Target: SsrA-binding protein, from Parcubacteria group: MELAVNRSARFEYETLESTEAGIQLTGGEVKSIRAGHMSLQGAFIIMRGGEAWLVNANVPPYQGINTRGDYDPTRPRKLLLHRRELETLAGASAQKGLTLVPIRVYTRGARIKMEFALARRKKKGDKRAAIREREDKKTIERALRRSDA

Starting antibody Fv, heavy (VH) and light (VL) chains, each numbered sequentially: VH: EVQLQESGPSLVKPSQTLSLTCSVTGDSSSINGLSWIRKFPGNKLEYMGYIFFNGYKDYHPSLKSRISITRDTSKNQYYLQLNSVTTEDTATYYCASFEVDVWGAGTTVTVSS VL: DIVLTQSPATLSVTPGDSVSLSCRASQSISNYLHWYQQKSHESPRLLIKYASTRVSGIPSRFSGSGSGTDFTLSINSVETEDFGMYFCQQDRSFLSTFGGGTKLEIK

Modelled complex:
Amino acid sequence: MELAVNRSARFEYETLESTEAGIQLTGGEVKSIRAGHMSLQGAFIIMRGGEAWLVNANVPPYQGINTRGDYDPTRPRKLLLHRRELETLAGASAQKGLTLVPIRVYTRGARIKMEFALARRKKKGDKRAAIREREDKKTIERALRRSDA
Amino acid sequence: EVQLQESGPSLVKPSQTLSLTCSVTGDSSSINGLSWIRKFPGNKLEYMGYIFFNGYKDYHPSLKSRISITRDTSKNQYYLQLNSVTTEDTATYYCASFEVDVWGAGTTVTVSS
Amino acid sequence: DIVLTQSPATLSVTPGDSVSLSCRASQSISNYLHWYQQKSHESPRLLIKYASTRVSGIPSRFSGSGSGTDFTLSINSVETEDFGMYFCQQDRSFLSTFGGGTKLEIK
């Protein structure tokens, strides 16, 4: 069951390979997301500290559960991945001009999961976009091959 | 490649606001954001905070009440404001990529009457 | 807050000596520990990432080891260009922290 979709991702990014992850959430955040209140607009994923982090995803408080004055609805949230997956993504995302972008959040059984993709940001009106896009594909292919080693 | 350069005043009076600029040149799309770091006269480094290209930011708790990190995407510039400075804010200020693998040259700021 | 404690504060050696620099974390940071060099009048330079992975272009005389709370930067046969400050940094936490530094100086 889809709970949130990044509606702008296909317009802002050229995606290549997707991955599934869990999200480290509080109980109040789980309730808010299951109620359909999560927004992925403007969210992205970074690799830092050997982990993958969902940044700028908005999870509003659910019926005051998260509102003791210190709740940040856009707080960075750790993605739950196997170590091998983290190592692969760290290598791939380190390539110039590549980023990790959330695609959608959904349920799998009792758990909340996220699909995200390795992608290149598109630039409006760039006459050199075709040349850059070709180089980006080569870079992504090298990053993926290196990570498999 | 990307290059970072700090600019701003070298002398600020106590109680005033320190304002610094980090200019990004070269391939600015190769960084996802910017960190501000300072080095005190005793060679201690302090990570002050960061901002992503989309404006999301966070600050060291000890500075949270008086720090502001902002950006202007049209100019490829990032900004640091530190309010109510004291002589203890005398340091060399660096901007660095969010990943802290590319550093600016640093700018020394003295807070003195 | 994760505190990184570097020791010794100063290390005086002759070129050709082999040395070890210590960084201790106040809690486990797994391998999320990085080493920087800062020479006089220069910005910091990343040497070692993830405790033991040497950055491309860094001489092989630099090596890192450790995990958890205890980490070591080793310099085998110090060269005159190696004198300066050395810092450890952890990024296990999202707001990262630095150690207090070790000054490597000529005896």

Every structure and every binding outcome on this page was computed, not measured.

### Trial 1: heavy 53

The first candidate carried asparagine in place of heavy Phe53, in CDR-H2. The sequence containing this swap was predicted to bind the target with essentially unchanged tightness, so the starting design stayed the incumbent. Phe53 had only grazed the target's Phe44 and Arg121, and Asn53 made no lasting contact at all. A side chain that contributes little can probably be exchanged at little cost, even when a large aromatic ring gives way to a small polar group.

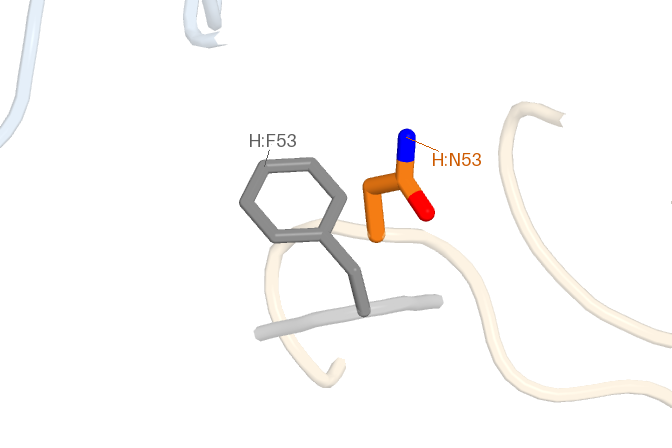
Asparagine (orange) in place of heavy Phe53 (gray), with the old binder laid onto the new pose and no target residue (these would be blue) close enough to be drawn. These views use one predicted model apiece and draw its polar contacts as dashes; the text goes by what most predictions agree on, which may be fewer bonds.

### Trial 2: light 32, 50 and 96

This candidate combined three light-chain swaps: lysine in place of Tyr32 (CDR-L1), tryptophan in place of Tyr50 (CDR-L2) and aspartate in place of Ser96 (CDR-L3). Our model estimated that together they diminished binding, and the incumbent was kept. Tyr32 had lain against the target's Gly49 and Gly50, its side chain hydrogen-bonded to the backbone of Gly50. Tyr50 had no lasting contact, and Ser96 only brushed Arg48. None of the new side chains could be placed reliably. Losing the Tyr32 ring from the glycine loop is a plausible cause, but the three swaps were not separated here.

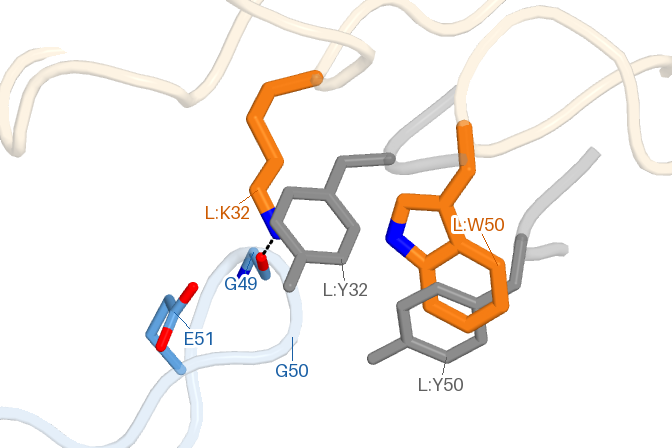
Lysine in place of light Tyr32 and tryptophan in place of light Tyr50, near target Gly49, Gly50 and Glu51.

### Trial 3: heavy 29, 52 and 100

Three heavy-chain swaps came next: leucine in place of Ser29 (CDR-H1), aspartate in place of Phe52 (CDR-H2) and proline in place of Val100 (CDR-H3). With these in place, the binder was predicted to bind the target less readily, and the incumbent did not change. Ser29 had offered a backbone hydrogen bond to the target's Arg121, Phe52 had covered Phe44 and Ile46, and Val100 had touched nothing steadily. The new arrangement was too uncertain to read. Placing a charged aspartate against two greasy target residues probably hurt, though the other swaps may have contributed.

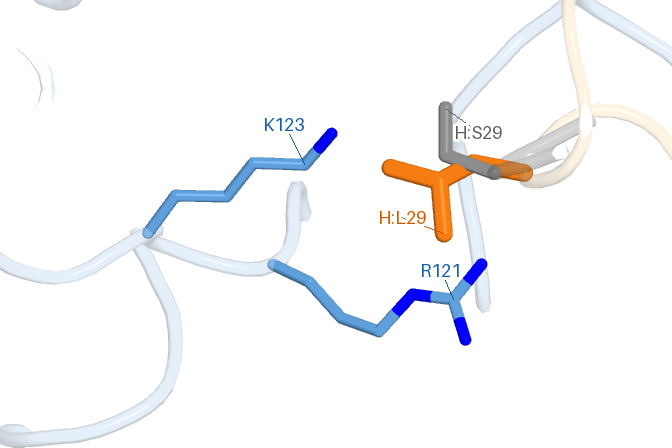
Leucine in place of heavy Ser29, laid onto the earlier design's pose, near target Arg121 and Lys123.

### Trial 4: heavy 98

Here alanine stood in place of heavy Phe98, in CDR-H3. The sequence containing this single swap was predicted to bind the target more loosely, so the starting design remained the incumbent. Phe98 had rested on the target's Ile46 and on Arg48 beside it. Alanine's position was not predicted with confidence, but its side chain is a single methyl group, and the likely reason for the decline is that it cannot cover the same surface.

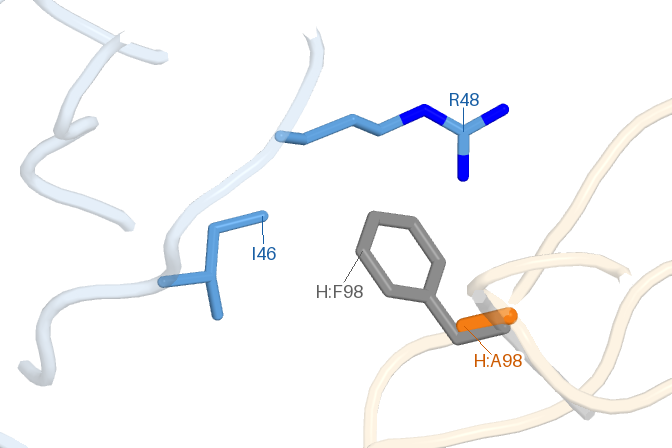
Alanine in place of heavy Phe98, laid onto the earlier design's pose, near target Ile46 and Arg48.

### Trial 5: light 32

This candidate had arginine in place of light Tyr32, with nothing else altered. Our model estimated that the swap diminished binding, and the incumbent held. The tyrosine's contacts were those described in Trial 2: its ring against target Gly49 and Gly50, and its side-chain hydrogen bond to the Gly50 backbone. Arginine is long and can form hydrogen bonds, but no trustworthy position emerged for it. The inference is that it does not replace what an aromatic ring provides over these two glycines.

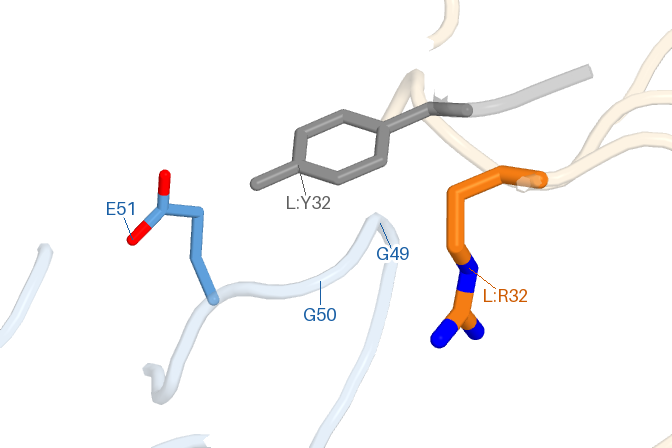
Arginine in place of light Tyr32, near target Gly49, Gly50 and Glu51.

### Trial 6: heavy 98, light 91 and 94

This candidate joined glycine in place of heavy Phe98 with two CDR-L3 swaps, threonine in place of light Asp91 and aspartate in place of light Phe94. So altered, the binder was predicted to bind the target far less readily, and the incumbent stayed. Phe98 had covered target Ile46 and Arg48. Light Phe94 had sat among Ile46, Trp53 and Pro76, with a backbone hydrogen bond to Arg48, while Asp91 had made only slight contact with Arg48 and Gly49. The replacements could not be located with confidence. Two large nonpolar side chains were lost at once, which likely explains much of the drop, but their shares cannot be divided.

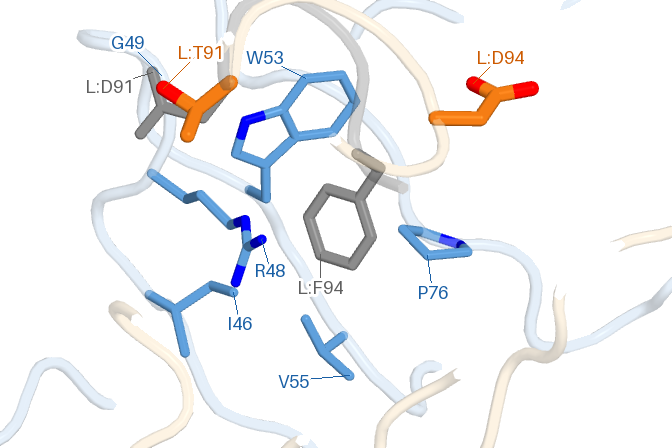
Aspartate in place of light Phe94 and threonine in place of light Asp91, laid onto the earlier design's pose, near target Ile46, Arg48, Gly49, Trp53, Val55 and Pro76.

### Trial 7: heavy 32 and 52, light 32

Tyrosine replaced heavy Asn32 (CDR-H1), aspartate replaced heavy Phe52, and glycine replaced light Tyr32. The sequence containing all three was predicted to bind the target more loosely, leaving the incumbent in place. Asn32 had just reached target Arg121, whereas Phe52 and light Tyr32 had both made substantial contacts. The new side chains had no dependable placement. The simplest inference is that two useful aromatic surfaces disappeared together; what Tyr32 in the heavy chain did by itself is unknown.

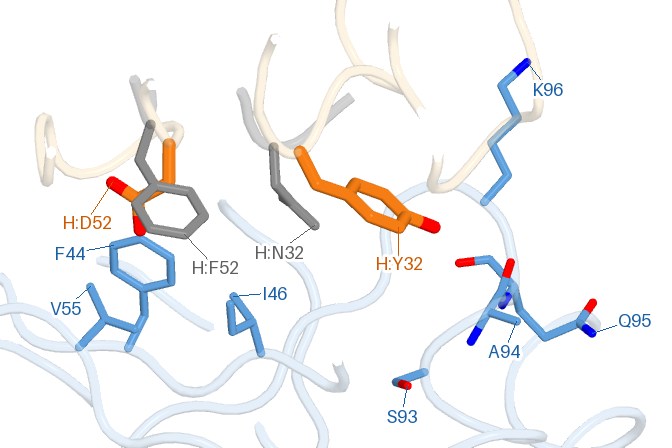
Tyrosine in place of heavy Asn32 and aspartate in place of heavy Phe52, laid onto the earlier design's pose, near target Phe44, Ile46, Val55, Ser93, Ala94, Gln95 and Lys96.

### Trial 8: light 94

The next candidate had leucine in place of light Phe94 and no other swap. Our model estimated that it boosted binding, and it became the new incumbent. Leu94 kept the contacts with target Ile46, Trp53 and Pro76, added side-chain contact with Arg48, and retained the backbone hydrogen bond to Arg48. Nearby, light Asp91 gained a backbone-to-backbone hydrogen bond with Gly49, and heavy Tyr56 now reached Ile46. Leucine is smaller than phenylalanine but still nonpolar, which probably suits this greasy patch.

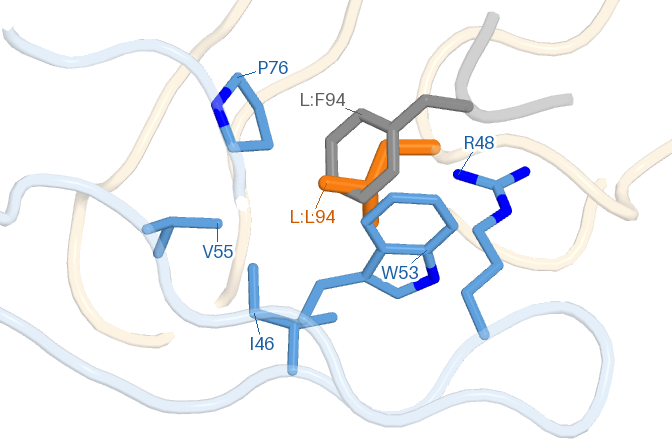
Leucine in place of light Phe94, near target Ile46, Arg48, Trp53, Val55 and Pro76.

### Trial 9: heavy 52, light 92 and 93

Built on the Leu94 incumbent, this candidate had tyrosine in place of heavy Phe52, glutamate in place of light Arg92 and threonine in place of light Ser93. The binder was predicted to bind the target about as before, so the incumbent was not replaced. Tyr52 still covered target Ile46, and Thr93 touched Arg48 and Trp53 as lightly as serine had. Arg92 had formed a salt bridge with Glu51 and a side-chain hydrogen bond to the Gly49 backbone; Glu92 instead paired with Lys78. That new opposite-charge pair may have offset the lost one.

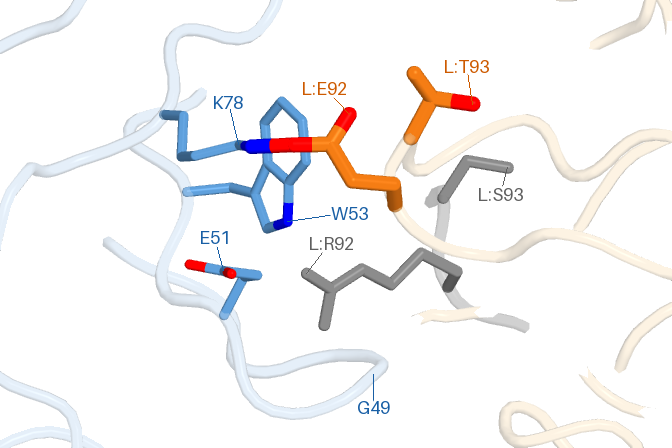
Glutamate in place of light Arg92 and threonine in place of light Ser93, near target Gly49, Glu51, Trp53 and Lys78.

### Trial 10: light 92

Glutamate again replaced light Arg92, this time alone. The sequence containing it was predicted to bind the target far more loosely, and the Leu94 design stayed the incumbent. The same salt bridge to target Glu51 and hydrogen bond to Gly49 were at stake, but now glutamate had no reliable placement. A negative side chain cannot form a salt bridge with Glu51 and would probably be repelled by it. Why the companions in Trial 9 made the swap tolerable is not clear from the contacts.

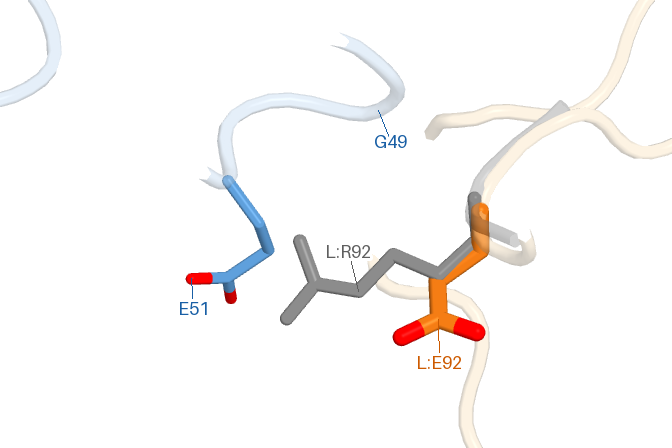
Glutamate in place of light Arg92, laid onto the earlier design's pose, near target Gly49 and Glu51.

### Trial 11: heavy 52, 98 and 100

This candidate had isoleucine in place of heavy Phe52, tyrosine in place of heavy Phe98 and histidine in place of heavy Val100. Our model estimated that the trio boosted binding, and it became the incumbent. Ile52 touched target Ile46 more lightly than Phe52 had, and His100 made no lasting contact. Tyr98 stayed against Arg48 and formed a side-chain hydrogen bond to it, where Phe98 had used its backbone. Heavy Phe53 now met Gly97 and Leu98, and heavy Asn54 bonded to Thr99. Tyrosine's added hydroxyl may have helped, but no single swap can be credited.

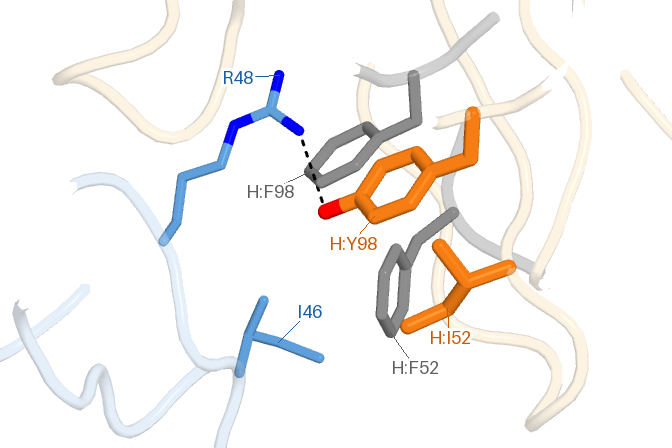
Tyrosine in place of heavy Phe98 and isoleucine in place of heavy Phe52, near target Ile46 and Arg48.

### Trial 12: heavy 53

Asparagine in place of heavy Phe53 returned, now on the Trial 11 incumbent. With it, the binder was predicted to bind the target more readily, and this candidate took over as incumbent. Phe53 had been lying against target Gly97, Leu98 and Thr99; Asn53 touched nothing steadily. The contacts therefore do not explain the gain, nor why the same swap made little difference in Trial 1.

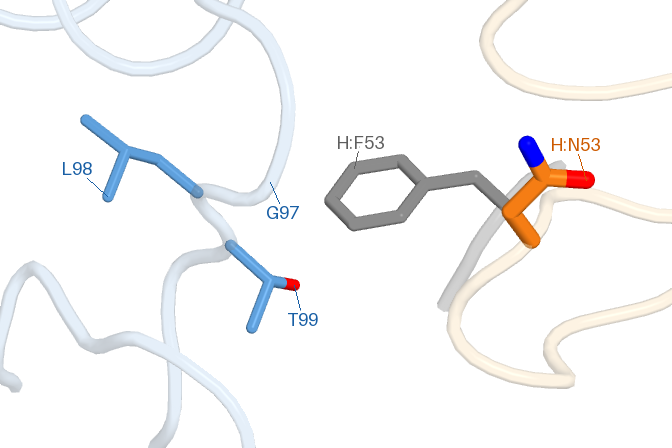
Asparagine in place of heavy Phe53, near target Gly97, Leu98 and Thr99.

### Trial 13: light 94

Tyrosine took the place of light Leu94. The sequence containing it was predicted to bind the target far more loosely, so the incumbent stood. Tyr94 kept its contacts with target Ile46, Arg48 and Pro76 and its backbone hydrogen bond to Arg48, but lost Trp53. Light Ser93 also lost its backbone hydrogen bond to Arg48, and Arg92 its packing against Gly49. Tyrosine's greater size or its polar hydroxyl probably fits this patch poorly.

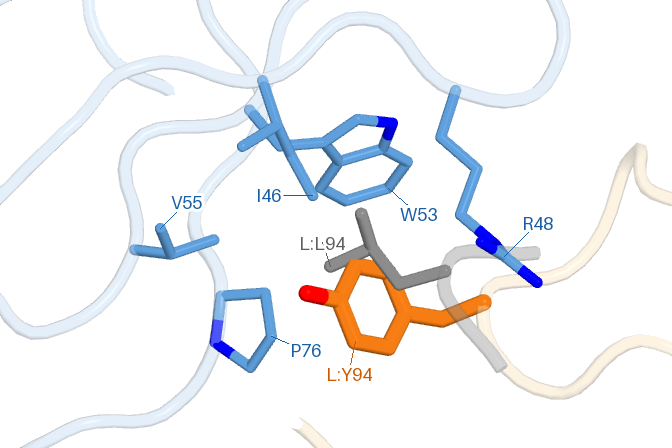
Tyrosine in place of light Leu94, near target Ile46, Arg48, Trp53, Val55 and Pro76.

### Trial 14: light 93

The last candidate had alanine in place of light Ser93. Our model estimated that it did not appreciably change binding, and the incumbent was retained. Residue 93 kept its backbone hydrogen bond to target Arg48. Because that bond does not use the side chain, removing serine's hydroxyl likely mattered little.

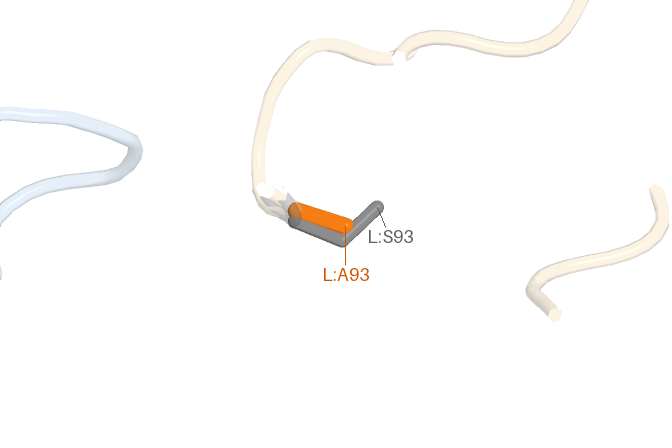
Alanine in place of light Ser93, with no target residue close enough to be drawn.

### Where it ended

The overall best was the Trial 12 candidate, with light Leu94 and heavy Ile52, Asn53, Tyr98 and His100. It was predicted to bind far better than the starting design, through an interface modelled with moderate confidence.

Final design: VH: EVQLQESGPSLVKPSQTLSLTCSVTGDSSSINGLSWIRKFPGNKLEYMGYIINNGYKDYHPSLKSRISITRDTSKNQYYLQLNSVTTEDTATYYCASYEHDVWGAGTTVTVSS VL: DIVLTQSPATLSVTPGDSVSLSCRASQSISNYLHWYQQKSHESPRLLIKYASTRVSGIPSRFSGSGSGTDFTLSINSVETEDFGMYFCQQDRSLLSTFGGGTKLEIK

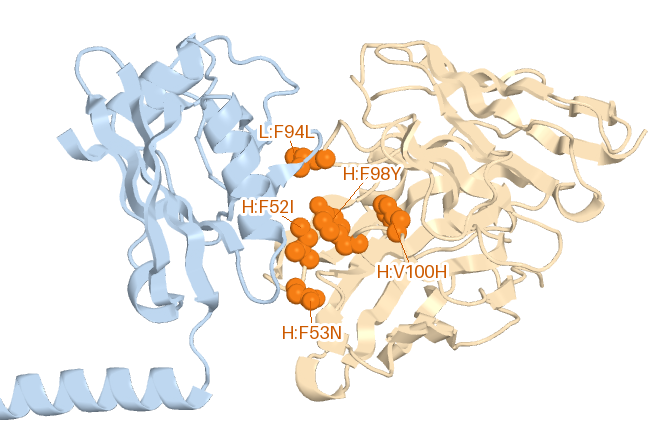
The whole final complex, with the target in pale blue, the binder in pale orange and the side chains that differ from the start as orange spheres.

### What this target wants from a binder

The predictions favor a binder that covers the strand residues Ile46, Arg48 and Trp53 together with Pro76, and also engages the Gly49-Gly50 loop and Glu51. Light 94 wants a medium-sized nonpolar side chain: leucine was favored over phenylalanine, and tyrosine fared far worse than leucine. Aspartate there appeared only in a failing combination.

Light 32 favors tyrosine over the glycines. Arginine alone was predicted to be worse, as were combinations containing lysine or glycine. Light 92 favors a positive charge facing Glu51; glutamate was costly alone, though tolerated in one combination.

Heavy 98 wants a large aromatic side chain against Arg48. Alanine weakened predicted binding, while tyrosine belonged to an improving trio. Heavy 52 seems to want a nonpolar or aromatic residue near Ile46, and aspartate is best avoided, although every test there came with other swaps. Heavy 53 can be asparagine, with a benefit that depended on the surrounding design, and light 93 tolerates alanine because its contribution comes from the backbone.